# Designing a minibinder against a DUF4936 family protein

The target was a DUF4936 family protein from Noviherbaspirillum.

Target sequence: MHTDLYIYYRVPVAHAAVLQVKVAEMQQSIAQEYGIVAKLKRRPEAKNDRHTWMEVYYDVPAGFDAIASNAALQTGVSVLIDGERHTEIFLDCSTCA

Starting binder: MREEVEYFLENADTMTPEEAEEEGEKLLEEYLKNGADEDDDDDWFLIFRLIAFLEWLRRRRNQ

The predicted pose of the binder on its target:
Amino acid sequence: MHTDLYIYYRVPVAHAAVLQVKVAEMQQSIAQEYGIVAKLKRRPEAKNDRHTWMEVYYDVPAGFDAIASNAALQTGVSVLIDGERHTEIFLDCSTCA
Amino acid sequence: MREEVEYFLENADTMTPEEAEEEGEKLLEEYLKNGADEDDDDDWFLIFRLIAFLEWLRRRRNQ
Repeated sequence: MHTDLYIYYRVPVAHAAVLQVKVAEMQQSIAQEYGIVAKLKRRPEAKNDRHTWMEVYYDVPAGFDAIASNAALQTGVSVLIDGERHTEIFLDCSTCA
Repeated sequence: MREEVEYFLENADTMTPEEAEEEGEKLLEEYLKNGADEDDDDDWFLIFRLIAFLEWLRRRRNQ
């Protein structure tokens, strides 16, 4: 079973430079601790001075959504975004409903 | 277009991964061109749920 995690949120352009550093540090720490691949993506255009960023984590262990949420709080990522982080989880499972 | 995207995301598990990727990419392109307002939270959620789902399908195809 392979589980990937996709987390997206809106980022005010004014916060982007600081937030990029914080997310990179957070993802590096998580990648080292859990041995997972982490990526950060953004759509190219801004709307109303906000971009949408997507964090991508491949082959995550059970409960990783809670780990990622806590890391975002502890590093200050959650206070720099506009609104909430939204998580999508996808499973490779023939019996998923 | 919102209803079509919602239906697709709710029912994509009835398709092969290849069929779902092709249909999903078409729907995303049409939605962004023809009706989506990224400042509207409902459209924003659907756009990014669809983007995330397509990224998942592409990753599986490359495995």

All structures and effects on binding described here were computed rather than measured, and reflect how a structure prediction model judged each interface.

## The third helix and the loop before it

The first candidate combined Phe53Leu and Arg59Tyr in the binder's third helix, and it outperformed the starting design in silico. Leu53 lay against target Phe90, as the phenylalanine had. Tyr59 gave up the arginine's salt bridges to target Asp4 and Asp59 but stayed against target Tyr58, while hydrogen bonds appeared from binder Glu55 to target Tyr6 and from binder Trp56 to target Asp4. These bonds may have outweighed the lost charge pairs, though neither edit could be credited alone. This candidate became the parent, the design on which further edits were made.

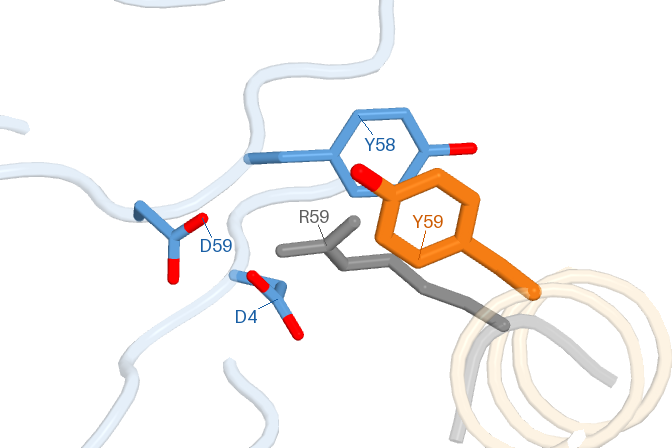
Arg59Tyr is shown with the old side chain in gray, the new one in orange, and target Asp4, Tyr58 and Asp59 in blue. Each close-up shows one of several predicted models, with close polar atoms joined by dashes; only those that persist from model to model count as bonds in the text.

Pairing Glu38Leu in the loop with Phe48Lys in the third helix gave a candidate that underperformed the parent by a wide margin in silico. Glu38 had formed a salt bridge with target Arg43, and Phe48 had rested on target Tyr8, Arg43, Thr52 and Met54. The edited binder could not be placed reliably, so its contacts were unknown. Removing an acid and adding a positive charge near the same arginine was plausibly unfavorable.

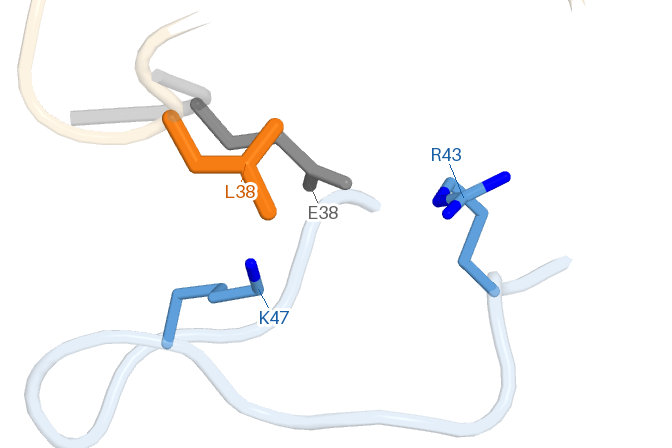
Glu38Leu is shown near target Arg43 and Lys47, with the variant laid onto the parent's pose.

With Asp39Leu in the loop and Trp44His early in the third helix, the next candidate also underperformed heavily in silico. Trp44 had spanned target Tyr8, Tyr9, Arg10, Thr52 and His86 and hydrogen-bonded to Thr52, whereas the smaller histidine reached only Arg10. Leu39 traded a salt bridge to target Arg50 for a backbone hydrogen bond to target Lys47. Binder Glu38 and Asp41 lost their salt bridges too, suggesting that this whole end of the interface had loosened.

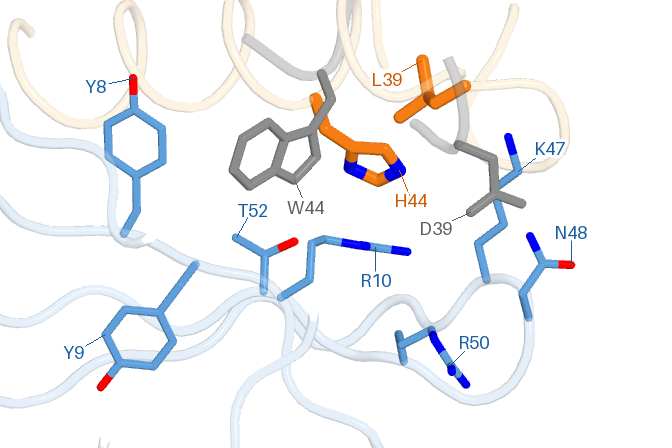
Trp44His and Asp39Leu are shown with target Tyr8, Tyr9, Arg10, Lys47, Asn48, Arg50 and Thr52.

The single edit Phe48Met outperformed the parent in silico. Methionine kept the contacts with target Tyr8 and Thr52 but dropped those with Arg43 and Met54, and binder Arg49 and Ala52 also lost some packing. The contacts therefore did not explain the gain, although a flexible nonpolar chain may have fitted more easily than a rigid ring. Met48 was carried forward in the new parent.

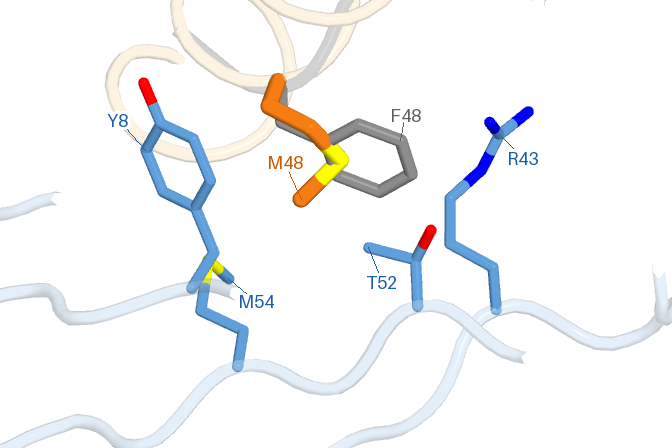
Phe48Met is shown among target Tyr8, Arg43, Thr52 and Met54.

## The strand surface beneath binder positions 44 to 56

Trp56His, farther along the helix, underperformed the parent in silico. Histidine preserved the hydrogen bond to target Asp4 and the contacts with target Tyr6 and Phe90, but it no longer packed against Asp4 or Asp92. Next to it, binder Glu55 lost its hydrogen bond to target Tyr6. In this setting, the smaller ring appeared both to cover less surface and to unsettle its neighbor.

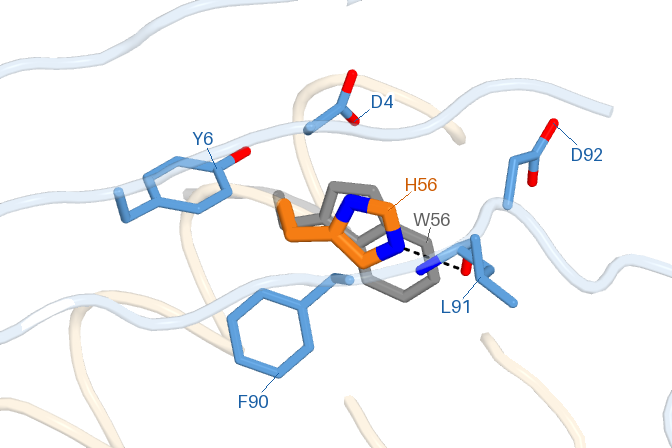
Trp56His is shown with target Asp4, Tyr6, Phe90, Leu91 and Asp92.

A candidate carrying Glu38Met and Trp44Leu underperformed in silico as well. Met38 retained the backbone hydrogen bond to target Arg10 but had no charge to pair with target Arg43. Leu44 touched only target Arg10 and Thr52 and could not donate the tryptophan's hydrogen bond. New contacts from binder Asp37 and Asp39 to target Lys47 apparently did not compensate.

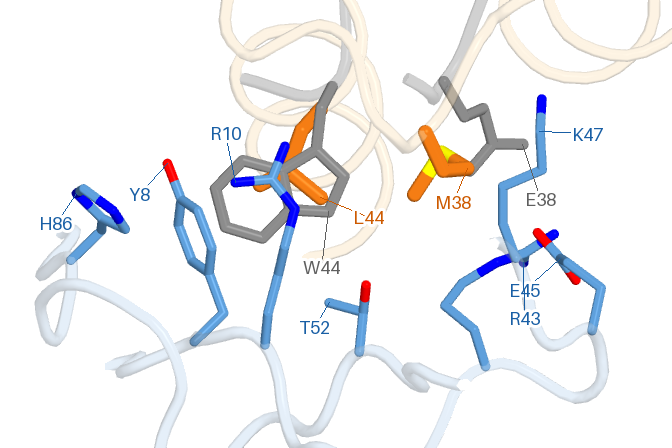
Trp44Leu and Glu38Met are shown with target residues including Tyr8, Arg10, Arg43, Thr52 and His86.

Trp44Ile and Tyr59Val together underperformed the parent severely in silico. Like leucine, Ile44 reached only target Arg10 and Thr52. The short Val59 scarcely met target Tyr58, and the hydrogen bonds from binder Glu55 to target Tyr6 and binder Trp56 to target Asp4 disappeared. Shrinking aromatic residues at both ends of the helix probably cost more than binder Asp39 recovered through new polar contacts.

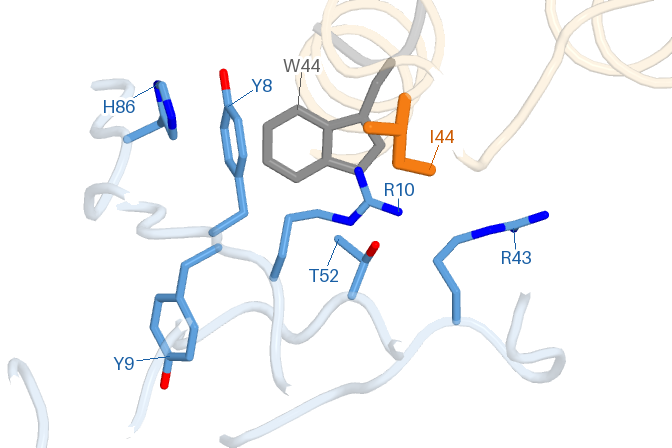
Trp44Ile is shown against target Tyr8, Tyr9, Arg10, Arg43, Thr52 and His86.

When Glu38Leu was combined with Met48Phe, the candidate underperformed in silico. Leu38 kept the backbone hydrogen bond to target Arg10 and lost the salt bridge to target Arg43, while the restored phenylalanine again leaned on that arginine. Since phenylalanine had already fared worse than methionine here, the separate cost of losing Glu38 remained uncertain.

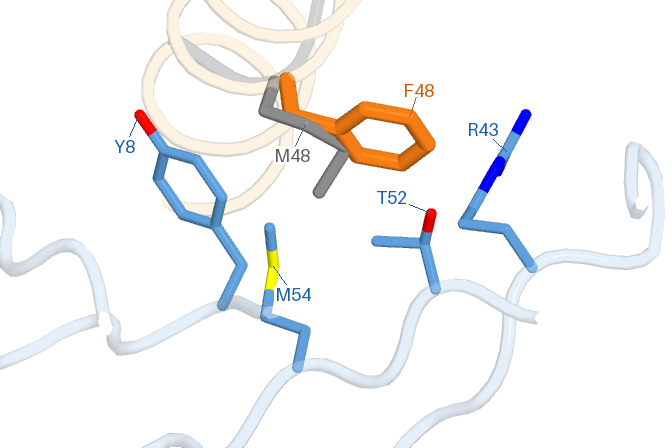
Met48Phe is shown beside target Tyr8, Arg43, Thr52 and Met54.

Replacing two binder tryptophans, through Trp44Gln and Trp56Leu, produced a candidate that greatly underperformed in silico. No dependable arrangement of the complex emerged. In the parent, these rings had covered separate patches around target Tyr8 and Tyr6, each adding hydrogen bonding to broad packing. Losing both may have left too little to hold the helix in position.

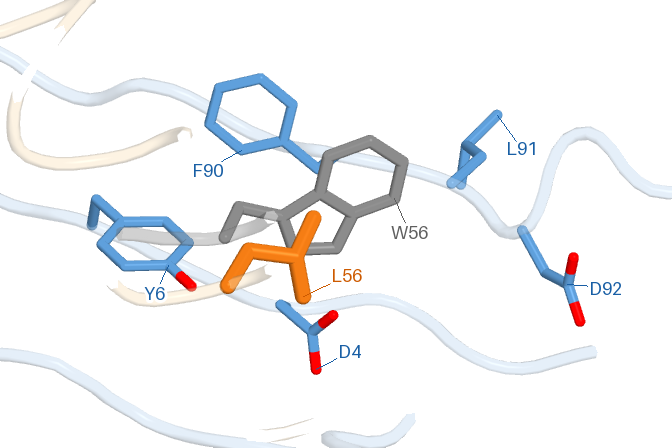
Trp56Leu is shown with target Asp4, Tyr6, Phe90, Leu91 and Asp92.

## The flanks of the interface and the scaffold behind it

Ile47Thr with Leu53Val, both in the third helix, underperformed the parent in silico. Binder residue 47 only grazed target Arg43 before and after, and Val53 still met target Phe90, so the contacts offered no explanation. Threonine and valine generally favor helices less than the residues they replaced, which was one possible cause.

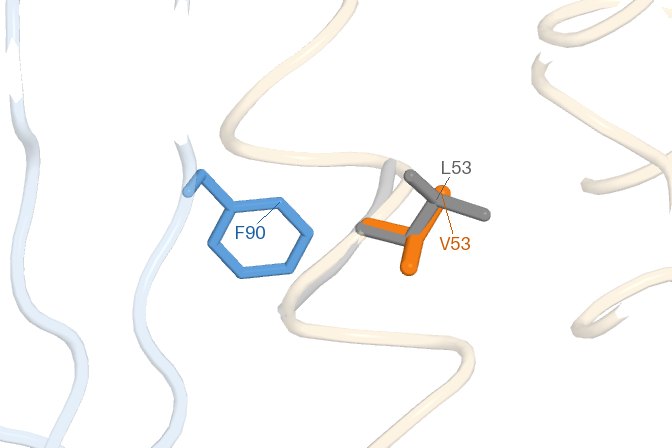
Leu53Val is shown next to target Phe90.

Asp13Pro, in the binder's first helix, performed about level with the parent in silico. Neither residue made a consistent contact with the target, which probably explained the indifference. Proline can disrupt a helix, so an unchanged interface prediction said little about the binder's own stability. The edit was not kept.

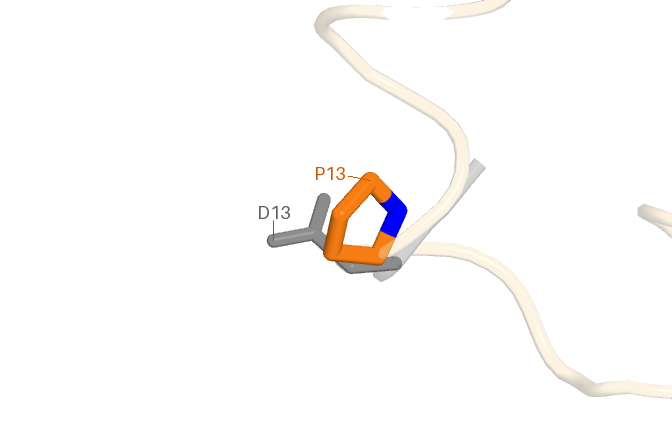
Asp13Pro is shown with no target residue close enough to be drawn.

The candidate with Ile51Trp and Tyr59Trp roughly matched the parent in silico. Ile51 had touched only target Arg43, whereas Trp51 spread across target Lys41, Arg42, Arg43 and Met54. Trp59 stayed against target Tyr58. However, binder Glu55 lost its hydrogen bonds to target Tyr6 and Tyr58, so added packing and lost polar contacts may have cancelled out. The parent stayed unchanged.

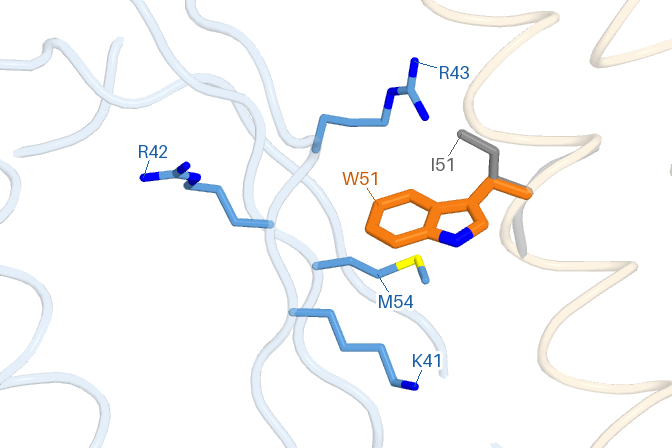
Ile51Trp is shown with target Lys41, Arg42, Arg43 and Met54.

At the same positions, Ile51Asp and Tyr59Leu underperformed by a large margin in silico. Asp51 formed a salt bridge with target Arg43, and Leu59 still touched target Tyr58. Yet binder Glu55 lost its hydrogen bonds to target Tyr6 and Tyr58, and binder Trp56 lost its bond to target Asp4. The new charge pair seemed a poor exchange, perhaps partly because aspartate is costly to strip of water.

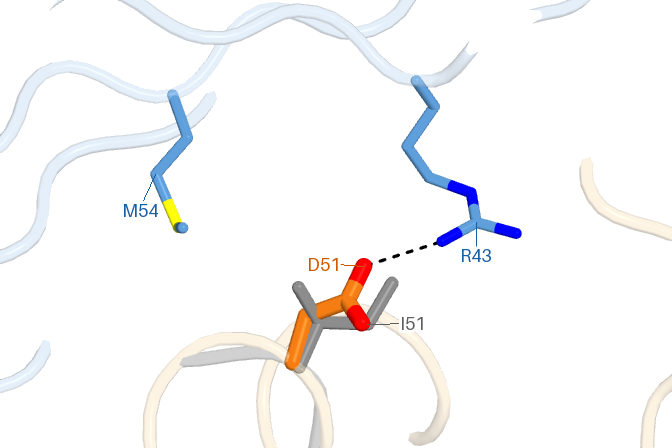
Ile51Asp is shown near target Arg43 and Met54.

## The C-terminal turns of the third helix

Combining Leu53Ile with Tyr59Leu gave a candidate that far underperformed the parent in silico. The new side chains kept their respective partners, target Phe90 and Tyr58. Even so, binder Glu55 again lost its hydrogen bonds to the target tyrosines, and binder Trp56 slipped off target Asp92. Every candidate with valine or leucine at binder position 59 had fallen far behind, suggesting a preference for an aromatic ring, although each had carried a second edit.

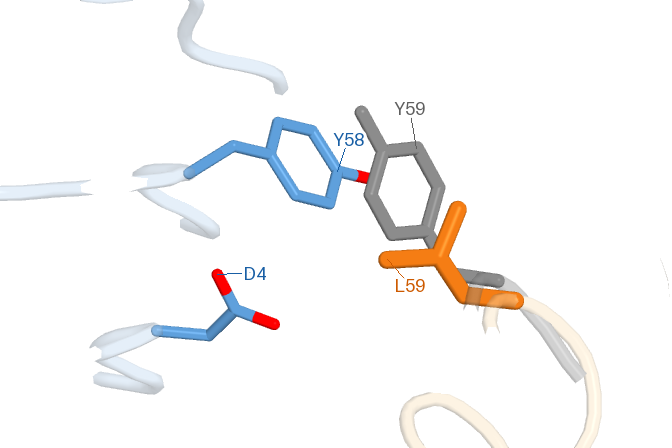
Tyr59Leu is shown with target Asp4 and Tyr58.

The adjacent edits Glu55Asp and Trp56His outperformed the parent in silico. Asp55 kept the salt bridge to target Lys41 and the hydrogen bonds to target Tyr6 and Tyr58. His56 made the same contacts as when it was introduced alone, while binder Met48 gained packing against target Met54, and binder Arg49 against target Glu88.

This candidate differed from the earlier Trp56His candidate only by Asp55, so the shorter acid accounted for the reversal, perhaps by preserving the bond to target Tyr6 beside a histidine. Whether it would have helped beside tryptophan was not tested. Both edits passed into the new parent.

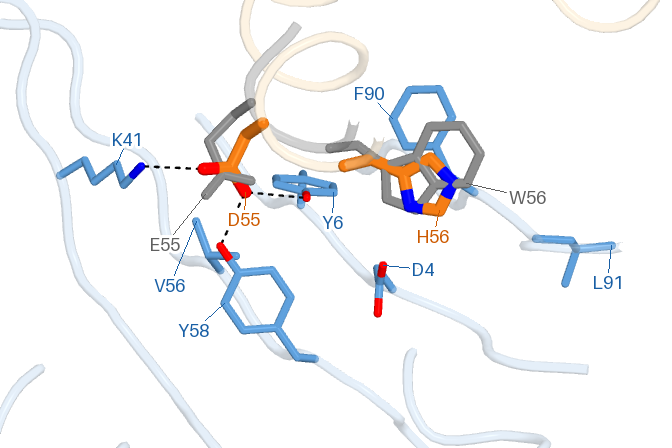
Trp56His and Glu55Asp are shown with target residues including Asp4, Tyr6, Lys41, Tyr58 and Phe90.

Ile51Phe together with Arg60Met underperformed this parent in silico. Phe51 contacted target Arg43, as isoleucine had. Met60 preserved packing against target His2 and Asp92 but forfeited the arginine's salt bridges to target Asp4 and Asp59. Binder Tyr59 gained a hydrogen bond to target Asp59, which may have been insufficient to replace a positive charge at this acidic patch.

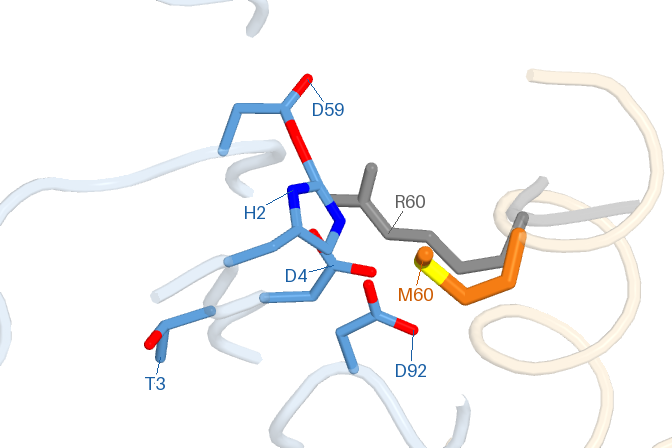
Arg60Met is shown among target His2, Thr3, Asp4, Asp59 and Asp92.

A candidate with Leu53Phe and Arg60His underperformed the parent sharply in silico. Phe53 remained on target Phe90. His60 packed against and hydrogen-bonded to target Asp4, but it lost the salt bridges and the contacts with target His2 and Asp92. Being shorter and mostly uncharged, histidine was probably a poor substitute for arginine, though the bulkier Phe53 may also have contributed.

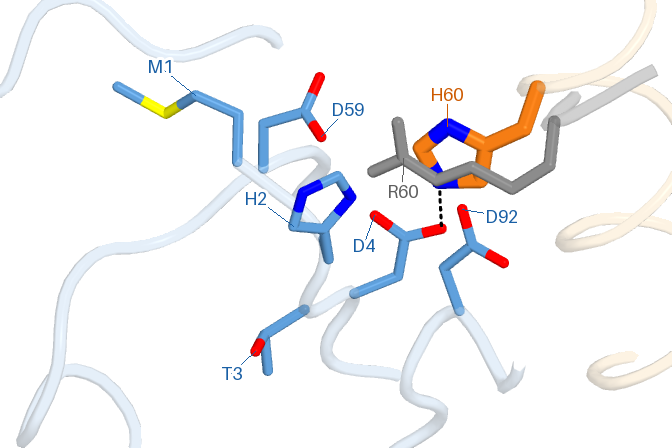
Arg60His is shown with target Met1, His2, Thr3, Asp4, Asp59 and Asp92.

## The interface as a whole

The best design was the candidate that introduced Glu55Asp and Trp56His, having inherited Phe48Met, Phe53Leu and Arg59Tyr. It far outperformed the starting binder in silico, and its interface was predicted with confidence.

Final binder: MREEVEYFLENADTMTPEEAEEEGEKLLEEYLKNGADEDDDDDWFLIMRLIALLDHLRYRRNQ

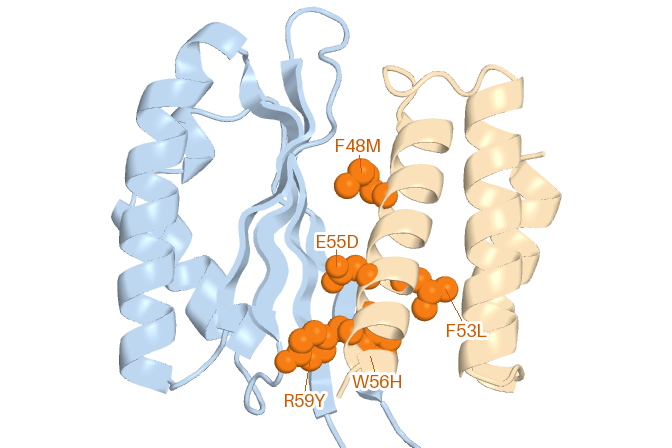
The final complex is shown with the target in pale blue, the binder in pale orange, and the side chains that differ from the start as orange spheres.

The predictions favored a helix laid across the target's strands, with complementary charges at each end. Binder Glu38, Asp39 and Asp41 paired with target Arg43, Arg50 and Arg10, respectively, while binder Arg60 met target Asp4 and Asp59. Between them, the favored binder had a broad, hydrogen-bonding tryptophan at 44, a flexible methionine at 48 over target Tyr8, and leucine at 53 against target Phe90. It also had aspartate and histidine together at 55 and 56 near target Tyr6, and an aromatic ring at 59 against target Tyr58.

The predictions disfavored binders with smaller residues at 44, aliphatic residues at 59, lysine at 48, aspartate at 51, histidine at 56 without Asp55, or loss of charge at 38, 39 or 60. Most of these cautions came from paired edits, so they were less firmly established than the preferences for Met48 over phenylalanine and for Asp55 beside His56.